Mutating a minibinder against an ArsR family regulator

The target was an ArsR family transcriptional regulator from Halobacteriales. Its binding site combined a largely hydrophobic helical surface with strands and loops bearing several arginines.

Target sequence: MAEERQATLSPEEAFGLVGHELRISILRALGEAERQRLSFSVLRERVGERDSGKFNYHLSKLEGRFVAKTDDGLYALTYPGHRVVDAIQGGAFHRRDGRDSEPLSGSCIDCGGGLAFTYRTVEGGRVACRECGLRHLRHPFDPGGLVGRSGDEIGRAFDRVARSAWARAHAECCPVCSGHVARQFSDGPPAKAVAVRGHSVAVGYECQRCSYHSYVPPGAVLLTHPGVQGFCYENGVDLRERPVWELPFVVDPAAVTVRTTDPWEVAVRVAPGDAERVAVLDGTGAVTAFD

Starting binder, a helical protein of 89 residues: GDDDFLFAIFVFAVYQFFIAWDLDAIISDPEMYGAAMEELERMRENVKELRDETDDEDGKKMYERMEEFLEEVEEELEELYEEFQKDNN

Folding the sequences together gives this model.
Amino acid sequence: MAEERQATLSPEEAFGLVGHELRISILRALGEAERQRLSFSVLRERVGERDSGKFNYHLSKLEGRFVAKTDDGLYALTYPGHRVVDAIQGGAFHRRDGRDSEPLSGSCIDCGGGLAFTYRTVEGGRVACRECGLRHLRHPFDPGGLVGRSGDEIGRAFDRVARSAWARAHAECCPVCSGHVARQFSDGPPAKAVAVRGHSVAVGYECQRCSYHSYVPPGAVLLTHPGVQGFCYENGVDLRERPVWELPFVVDPAAVTVRTTDPWEVAVRVAPGDAERVAVLDGTGAVTAFD
Amino acid sequence: GDDDFLFAIFVFAVYQFFIAWDLDAIISDPEMYGAAMEELERMRENVKELRDETDDEDGKKMYERMEEFLEEVEEELEELYEEFQKDNN
């Protein structure tokens, strides 16, 4: 059960806030508005409610969670409100049929087969080989990210979502609540869940304020390292342009060598084009050498 | 319609609070997996109680849809857990 240590909304509370027909209409009207801001009177008119007292009562129940009043007296969806409204449009990808997957460019690191993105409610986003099934990446992904995108556009959004979350977490700032993040190498069971084929080590991120946890392959921490970025760029690989599943130093366990675990010393081979260098990580995931 | 919108809010809430940020820990640890499945079962039972307490037919149908959704979540989580076990055992 989610604890009171963060301001979280249970599913039952969320349903109770918007389980009234009038409240549903309010959210829909704000989501459909071109400028996404409506005055009290325009919003009431679009919803079709003649009783301004009744309308105000229900609108007030949405304020603070899904609806905010702007400084100029207009009403708009909050970020959670936008995510809720967008989830309806992404619900088509929730279905478990062959139309839930999107082909991506790029090739499987193991068999060379084509890759595909899929979205499912529990897993979020997944990039896996269509031939052998090998998973290259799994990460939470709001279904709103599917709206207005297809194929490699979804892949790029998914890559951006994952990498930005990892970058914030690595900088010790929670991507969910902005709380402090503890950072530590791990060889526990979750490390096997992040690896392409059950690789045994990961960098773990744990928020000290909310329930956020994340585990990333060791190479993922190199994506923001200036030396690694520069080395790759000089050798034809622009890390800003390449999705992570096309980067062997991120997704291929063969790139990772655990030298010691007490203290931690983990080597990651980075080999763009014909060049090769080795990044060395300590127990906090900090780069201590790049040879 | 309205049922689709409410359903999406419920999906969003479940996604945000229970699944999205702990999945790797849940699928890799039998005790965490068991606890997650028990919590989902408790949520489904609570929704069923809300359904049984409502007099409104539209409300009952909405709660039924939520119960079906939670069953689908349990099935998907089970599939991911089994996939992890197969890949690592």
């Amino acid at each position: 059960m989610a604890e009171e240590r963060q301001a979280t909304l249970s599913p039952e509370e969320a349903f109770g806030l918007v389980g009234h027909e009038l409240r549903i209409s309010i959210l829909r009207a704000l989501g459909e508005a071109e400028r996404q801001r409506l005055s009290f009177s325009v919003l009431r008119e679009r919803v079709g409610e003649r009783d301004s007292g009744k309308f105000n009562y229900h609108l007030s129940k949405l304020e603070g969670r899904f609806v905010a009043k702007t400084d100029d007296g207009l009403y708009a969806l909050t970020y959670p409100g936008h995510r809720v409204v967008d989830a309806i449009q992404g619900g088509a990808f929730h279905r478990r049929d062959g139309r839930d997957s999107e082909p991506l460019s790029g090739s499987c690191i193991d068999c060379g087969g084509g890759l595909a993105f899929t979205y499912r409610t529990v897993e979020g986003g997944r990039v896996a080989c269509r031939e052998c099934g090998l998973r290259h990446l799994r990460h939470p992904f709001d279904p709103g990210g599917l709206v207005g995108r297809s194929g490699d556009e979804i892949g790029r959004a998914f890559d951006r979502v994952a990498r930005s979350a990892w970058a914030r977490a690595h900088a010790e700032c929670c991507p969910v609540c902005s709380g402090h993040v503890a950072r530590q190498f791990s060889d526990g069971p979750p490390a096997k869940a992040v690896a392409v084929r059950g690789h045994s080590v990961a960098v773990g991120y744990e928020c000290q304020r909310c329930s956020y946890h994340s585990y990333v392959p060791p190479g993922a921490v190199l994506l923001t390292h200036p030396g690694v970025q520069g080395f790759c760029y000089e050798n034809g690989v622009d890390l800003r342009e390449r999705p992570v599943w096309e980067l062997p130093f991120v997704v291929d366990p063969a790139a990772v060598t655990v030298r010691t675990t007490d203290p931690w010393e983990v080597a990651v081979r980075v080999a763009p084009g014909d060049a090769e260098r080795v990044a060395v990580l300590d127990g906090t995931g900090a780069v201590t050498a790049f040879d | 319609g309205d049922d689709d919108f409410l359903f999406a809010i419920f999906v969003f809430a479940v996604y945000q609070f229970f699944i999205a940020w702990d999945l790797d820990a849940i699928i890799s640890d039998p005790e965490m997996y068991g606890a997650a499945m028990e919590e989902l079962e408790r949520m489904r039972e609570n929704v069923k109680e809300l359904r049984d307490e409502t007099d409104d037919e539209d409300g009952k149908k909405m709660y039924e849809r939520m119960e079906e959704f939670l069953e689908e979540v349990e099935e998907e989580l089970e599939e991911l857990y089994e996939e992890f076990q197969k890949d690592n055992n």

All structures and binding outcomes described here were predicted by computation, and none was measured. Each variant was made from the best design so far, called the parent, and its mutations were carried forward only where stated.

1. With methionine in place of Phe69, valine in place of Glu76 and isoleucine in place of Glu83, predicted binding was far weaker than the parent's. Glu76 had formed a salt bridge with target Arg120 and hydrogen bonds to the adjoining backbone, and Glu83 had paired with target Arg126 and Arg135. The hydrophobic replacements could supply neither kind of bond, a likely cost. Packing on target Thr121 also disappeared, and the pose shifted.

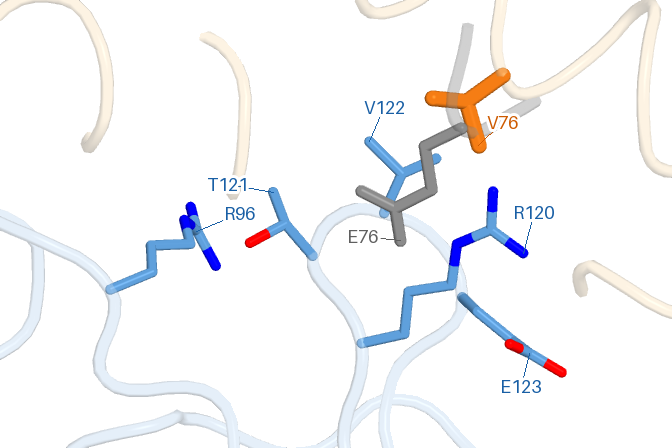
Valine (orange) in place of Glu76 (gray), with target residues including Arg120, Val122 and Glu123 in blue. Dashes in these pictures mark polar contacts in a single prediction; some don't hold up in repeat predictions, and the text doesn't count them.

2. As for lysine in place of Phe5 and threonine in place of Ile9, the binder ended up with worse predicted binding. Lysine gained a salt bridge to target Glu21, but these positions gave up target Ile24, Val84 and Ile88. The new charge pair apparently could not repay the lost hydrophobic packing.

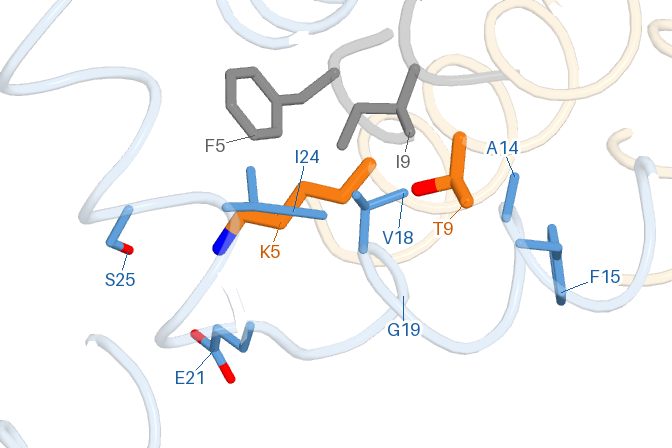
Lysine in place of Phe5 and threonine in place of Ile9, with target Phe15, Val18, Glu21 and Ile24.

3. The variant carrying phenylalanine in place of Leu50, isoleucine in place of Val73 and tyrosine in place of Glu76 underperformed the parent in modelled binding. Phenylalanine reached target Gly19, and isoleucine stayed against target Val122. Tyrosine hydrogen-bonded to target Glu123 but lost glutamate's salt bridge and backbone bonds, which may have outweighed the added packing.

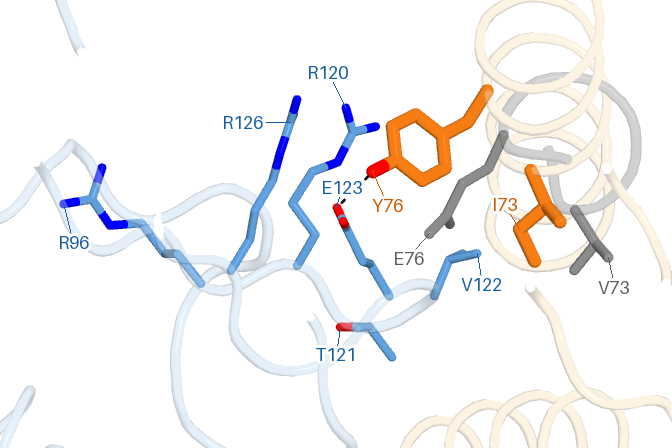
Tyrosine in place of Glu76 and isoleucine in place of Val73, with target Arg120, Val122 and Glu123.

4. The computed effect of aspartate in place of Glu39 and leucine in place of Tyr63 was about neutral for binding. Position 39 had no lasting target contact in either form. Leucine lay against target Phe15 as tyrosine had, suggesting that this contact needed no ring on the binder.

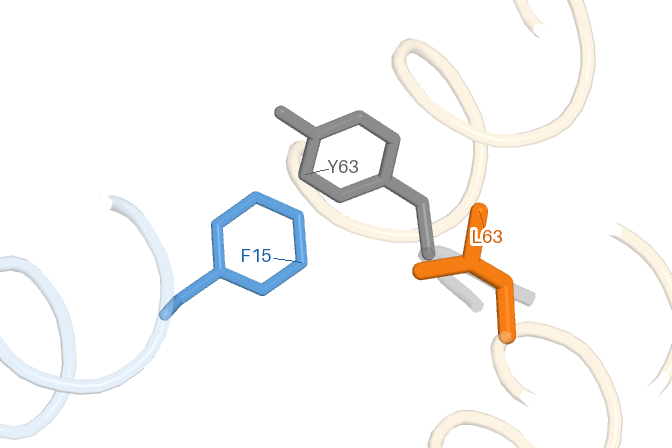
Leucine in place of Tyr63, with target Phe15.

5. Introducing histidine in place of Phe17, methionine in place of Ile19 and tyrosine in place of Asp24 brought a decline in predicted binding. Position 17 moved from target Leu9 to Pro11, while position 19 left target Val122 and only grazed Pro140. Tyrosine replaced a salt bridge to target Arg138 with packing. Any of these changes could have contributed.

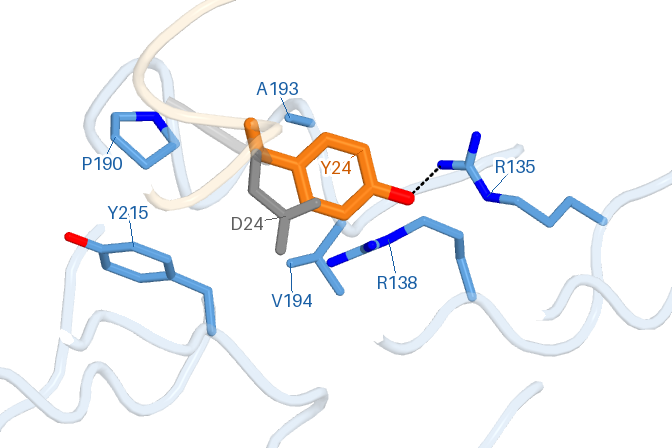
Tyrosine in place of Asp24, with target Arg138, Ala193 and Tyr215.

6. With serine in place of Leu77 and leucine in place of Phe84, modelled binding was weaker than the parent's. Position 77 only brushed target Val122, before and after. Phe84 had spanned target Lys192 and Ala193, whereas the smaller leucine reached only Ala193, a plausible source of the decline.

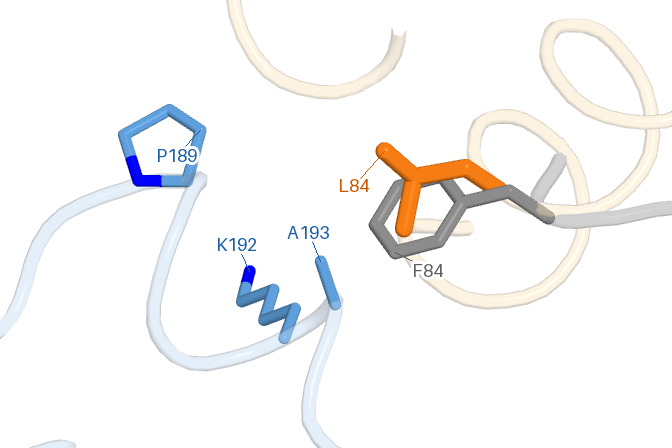
Leucine in place of Phe84, with target Pro189, Lys192 and Ala193.

7. As for tyrosine in place of Phe18 and glutamine in place of Ala20, the binder was predicted to bind about as well as before. Tyrosine rested more fully on target Pro11, and glutamine kept alanine's contact with target Pro140. The pose shifted, seemingly accommodating the larger side chains without benefit.

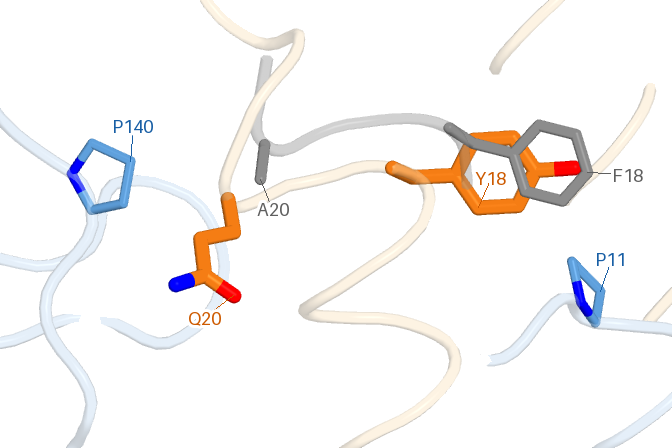
Tyrosine in place of Phe18 and glutamine in place of Ala20, with target Pro11 and Pro140.

8. The variant carrying asparagine in place of Asp22, glutamine in place of Asp24 and glutamate in place of Asp87 outperformed the parent in predicted binding. The hydrogen bond from position 22 to target His213 now went to its backbone. Glutamine traded the salt bridge with target Arg138 for packing on target Tyr215 and a bond to its backbone. Glutamate, longer than aspartate, reached target Arg135. Amides can donate hydrogen bonds where carboxylates cannot, which may suit this strand, although no mutation was tested alone. This variant became the parent.

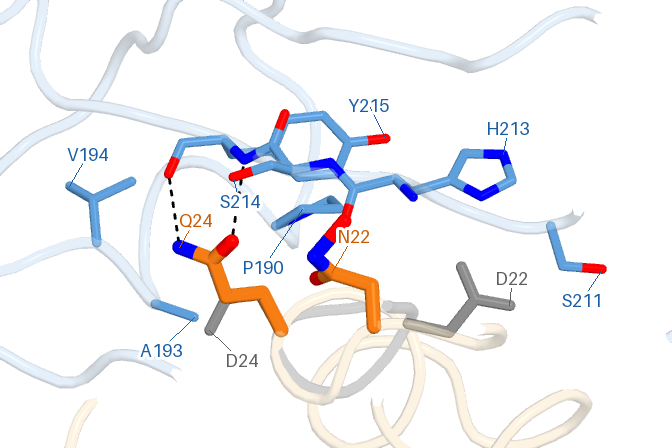
Asparagine in place of Asp22 and glutamine in place of Asp24, with target Ala193, His213 and Tyr215.

9. The computed outcome for valine in place of Leu6, phenylalanine in place of Met43 and tyrosine in place of Phe69 was essentially unchanged binding. Valine still met target Val18 and Ile24, phenylalanine kept target Pro11 while adding Phe15, and tyrosine stayed on target Thr121. Preserved packing probably explained the tolerance.

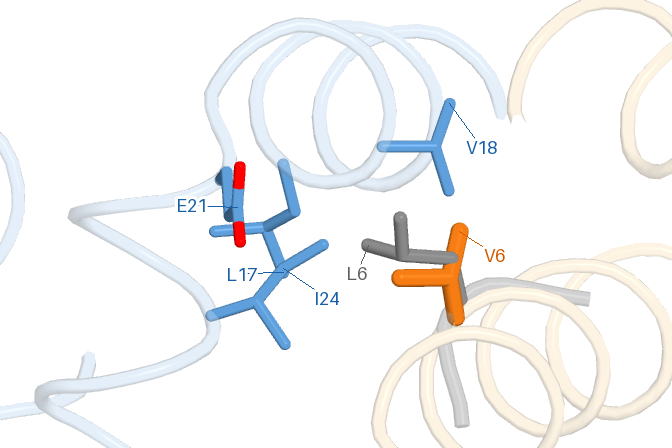
Valine in place of Leu6, with target Val18 and Ile24.

10. Introducing histidine in place of Phe18 and leucine in place of Phe84 lowered predicted binding. Histidine lost the contact that Phe18 made with target Val122 in this parent, and leucine again fell short of target Lys192. The repetition strengthened the case for a large ring at position 84 without isolating it.

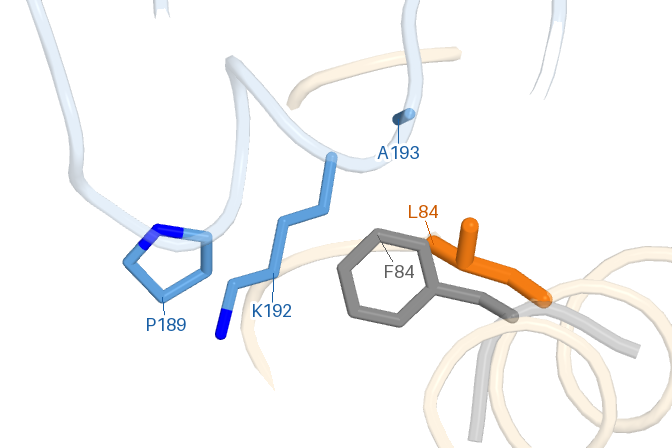
Leucine in place of Phe84, with target Pro189, Lys192 and Ala193.

11. With methionine in place of Ile19 and alanine in place of Ile27, predicted binding was far weaker than the parent's. Position 19 went from no stable contact to a glancing one with target Val122. Alanine lost isoleucine's packing on target Ala193, and binder Phe84 slipped off target Lys192, so a loosening of that patch may have been responsible.

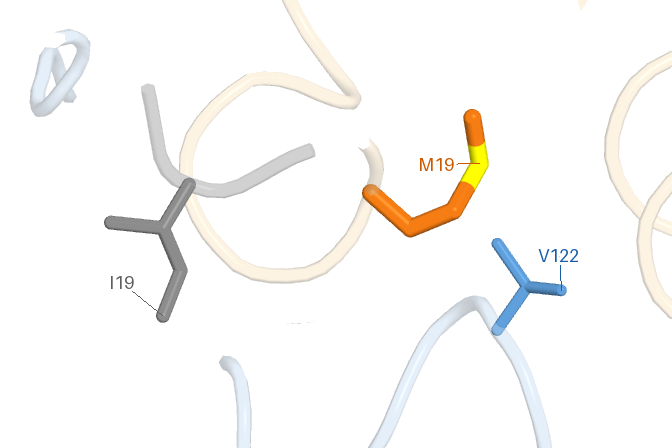
Methionine in place of Ile19, with target Val122 and the parent laid onto the new pose.

12. As for alanine in place of Asp3 and valine in place of Ala25, the binder ended up with better predicted binding. Asp3 had sat near target Glu21, so its removal presumably eased repulsion between negative charges. Ala25 had scarcely reached target Pro190, whereas valine packed against target His213. New hydrogen bonds also joined the binder's backbone to target His94 and Ser211. Either mutation might have supplied the gain, and both passed into the new parent.

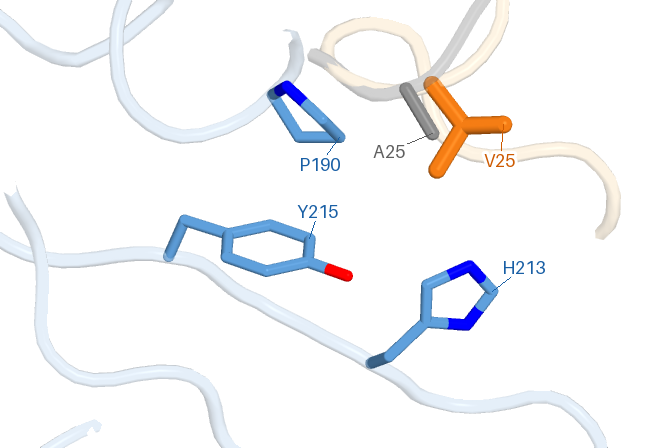
Valine in place of Ala25, with target Pro190, His213 and Tyr215.

13. The variant carrying glutamine in place of Ala20, tyrosine in place of Phe69 and asparagine in place of Glu76 roughly matched the parent in modelled binding. Position 20 lost its backbone bond to target Ser211, while tyrosine gained a hydrogen bond to target Thr121. Asparagine gave up glutamate's salt bridge and backbone bonds but hydrogen-bonded to target Arg120. Valine and tyrosine at position 76 had made no polar link to that arginine, so such a link may have mattered more than charge.

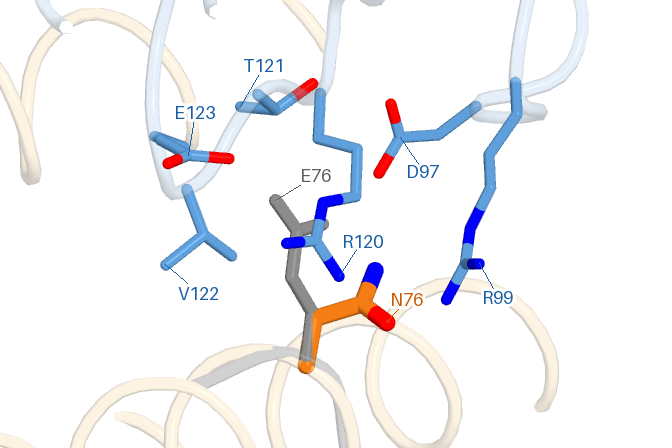
Asparagine in place of Glu76, with target Arg120, Thr121, Val122 and Glu123.

14. The computed effect of glutamine in place of Ala20, methionine in place of Leu23 and glutamine in place of Asn88 was negative for binding. Position 20 exchanged its bond to target Ser211 for bonds to target Tyr119, Thr121 and Phe141. Position 23 traded target Val122 for Arg138, and position 88 stayed on target Lys192. The pose shifted and the binder's first helix lost contacts with target Phe93 and His94, perhaps outweighing the local gains.

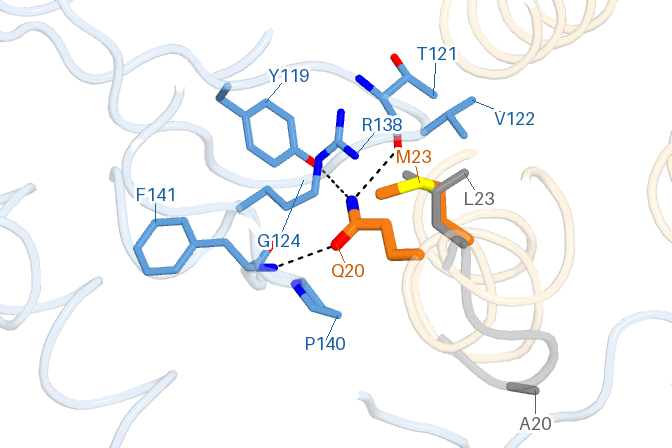
Glutamine in place of Ala20 and methionine in place of Leu23, with target Tyr119, Thr121, Arg138 and Phe141 and the parent laid onto the new pose.

15. Introducing isoleucine in place of both Phe5 and Leu6, with glycine in place of Asn88, brought a steep decline in predicted binding. Phe5 had covered target Ile24, Arg28, Ile88 and His94, but its replacement kept only the isoleucines. Position 6 lost target Ile24, and glycine lost target Lys192. Packing thus thinned at both ends of the binder, and either loss could have mattered.

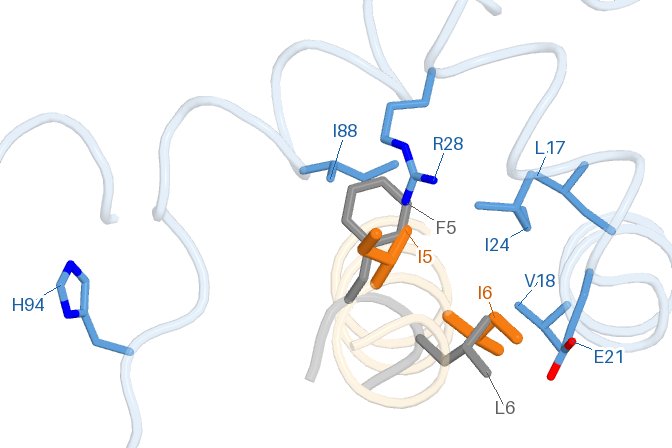
Isoleucine in place of Phe5 and Leu6, with target Val18, Ile24, Arg28, Ile88 and His94.

16. With tyrosine in place of Phe18 and leucine in place of Ile19, predicted binding was about equivalent to the parent's. Position 18 moved from target Val122 to Ser211, and position 19 left target Pro140. The pose shifted, and new packing by binder Leu6 and Phe10 may have offset the losses, though the contacts gave no clear explanation.

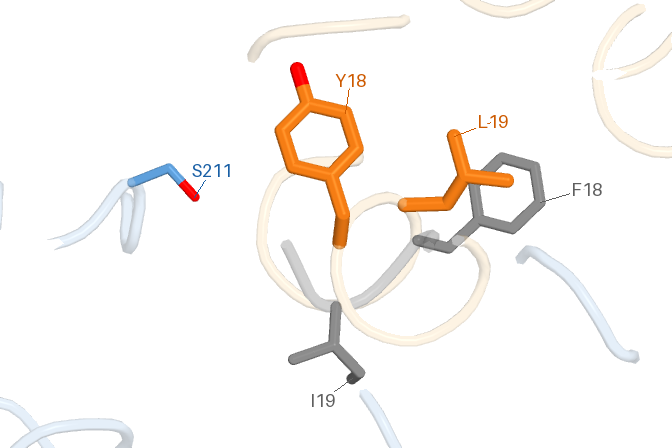
Tyrosine in place of Phe18 and leucine in place of Ile19, with target Ser211 and the parent laid onto the new pose.

17. As for aspartate in place of Trp21 and isoleucine in place of both Met43 and Leu50, the binder ended up with worse modelled binding. Position 21 had little target contact either way, and position 50 stayed on target Phe15. Met43 had lain against target Pro11 and Phe15, which isoleucine merely skimmed. Since phenylalanine had been tolerated there, insufficient reach was a possible cause.

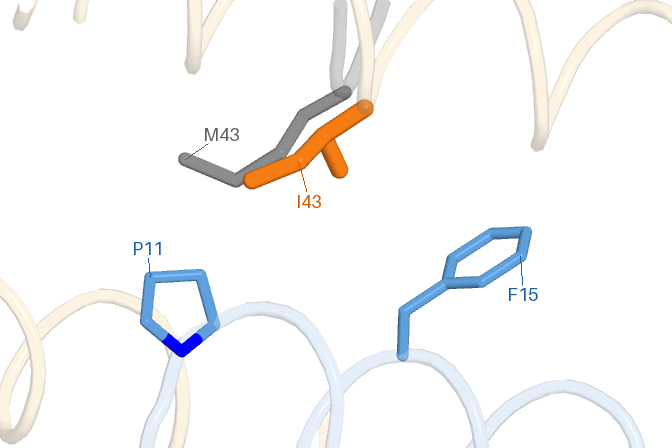
Isoleucine in place of Met43, with target Pro11 and Phe15.

The best design was variant 12, which was predicted to bind far better than the starting binder and had a confidently modelled interface. It carried alanine in place of Asp3, asparagine in place of Asp22, glutamine in place of Asp24, valine in place of Ala25 and glutamate in place of Asp87.

Final sequence: GDADFLFAIFVFAVYQFFIAWNLQVIISDPEMYGAAMEELERMRENVKELRDETDDEDGKKMYERMEEFLEEVEEELEELYEEFQKENN

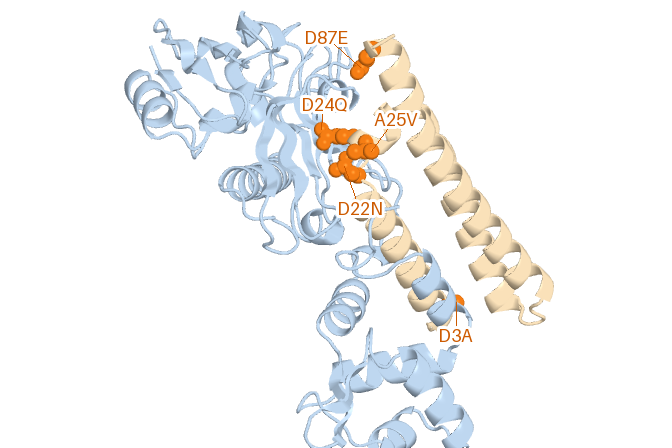
The final complex, with the target pale blue, the binder pale orange and the side chains that differ from the start as orange spheres.

Because mutations always came in groups, the preferences of individual positions remained inferences. On the target's helical surface, the predictions favored hydrophobic side chains with enough reach: an aromatic ring at binder position 5, aliphatic residues at 6 and 9, and methionine or phenylalanine at 43. Around target Lys192 and Ala193, they favored keeping binder Ile27, Phe84 and Asn88.

Along the target strand from His213 to Tyr215, they favored amides at binder positions 22 and 24, with valine at 25. Facing the target's arginines, they favored glutamate at 83 and 87, and glutamate or asparagine at 76. The features to avoid were an acid at binder position 3 near target Glu21, hydrophobic replacements for the arginines' partners, and smaller or more polar side chains at the main packing positions.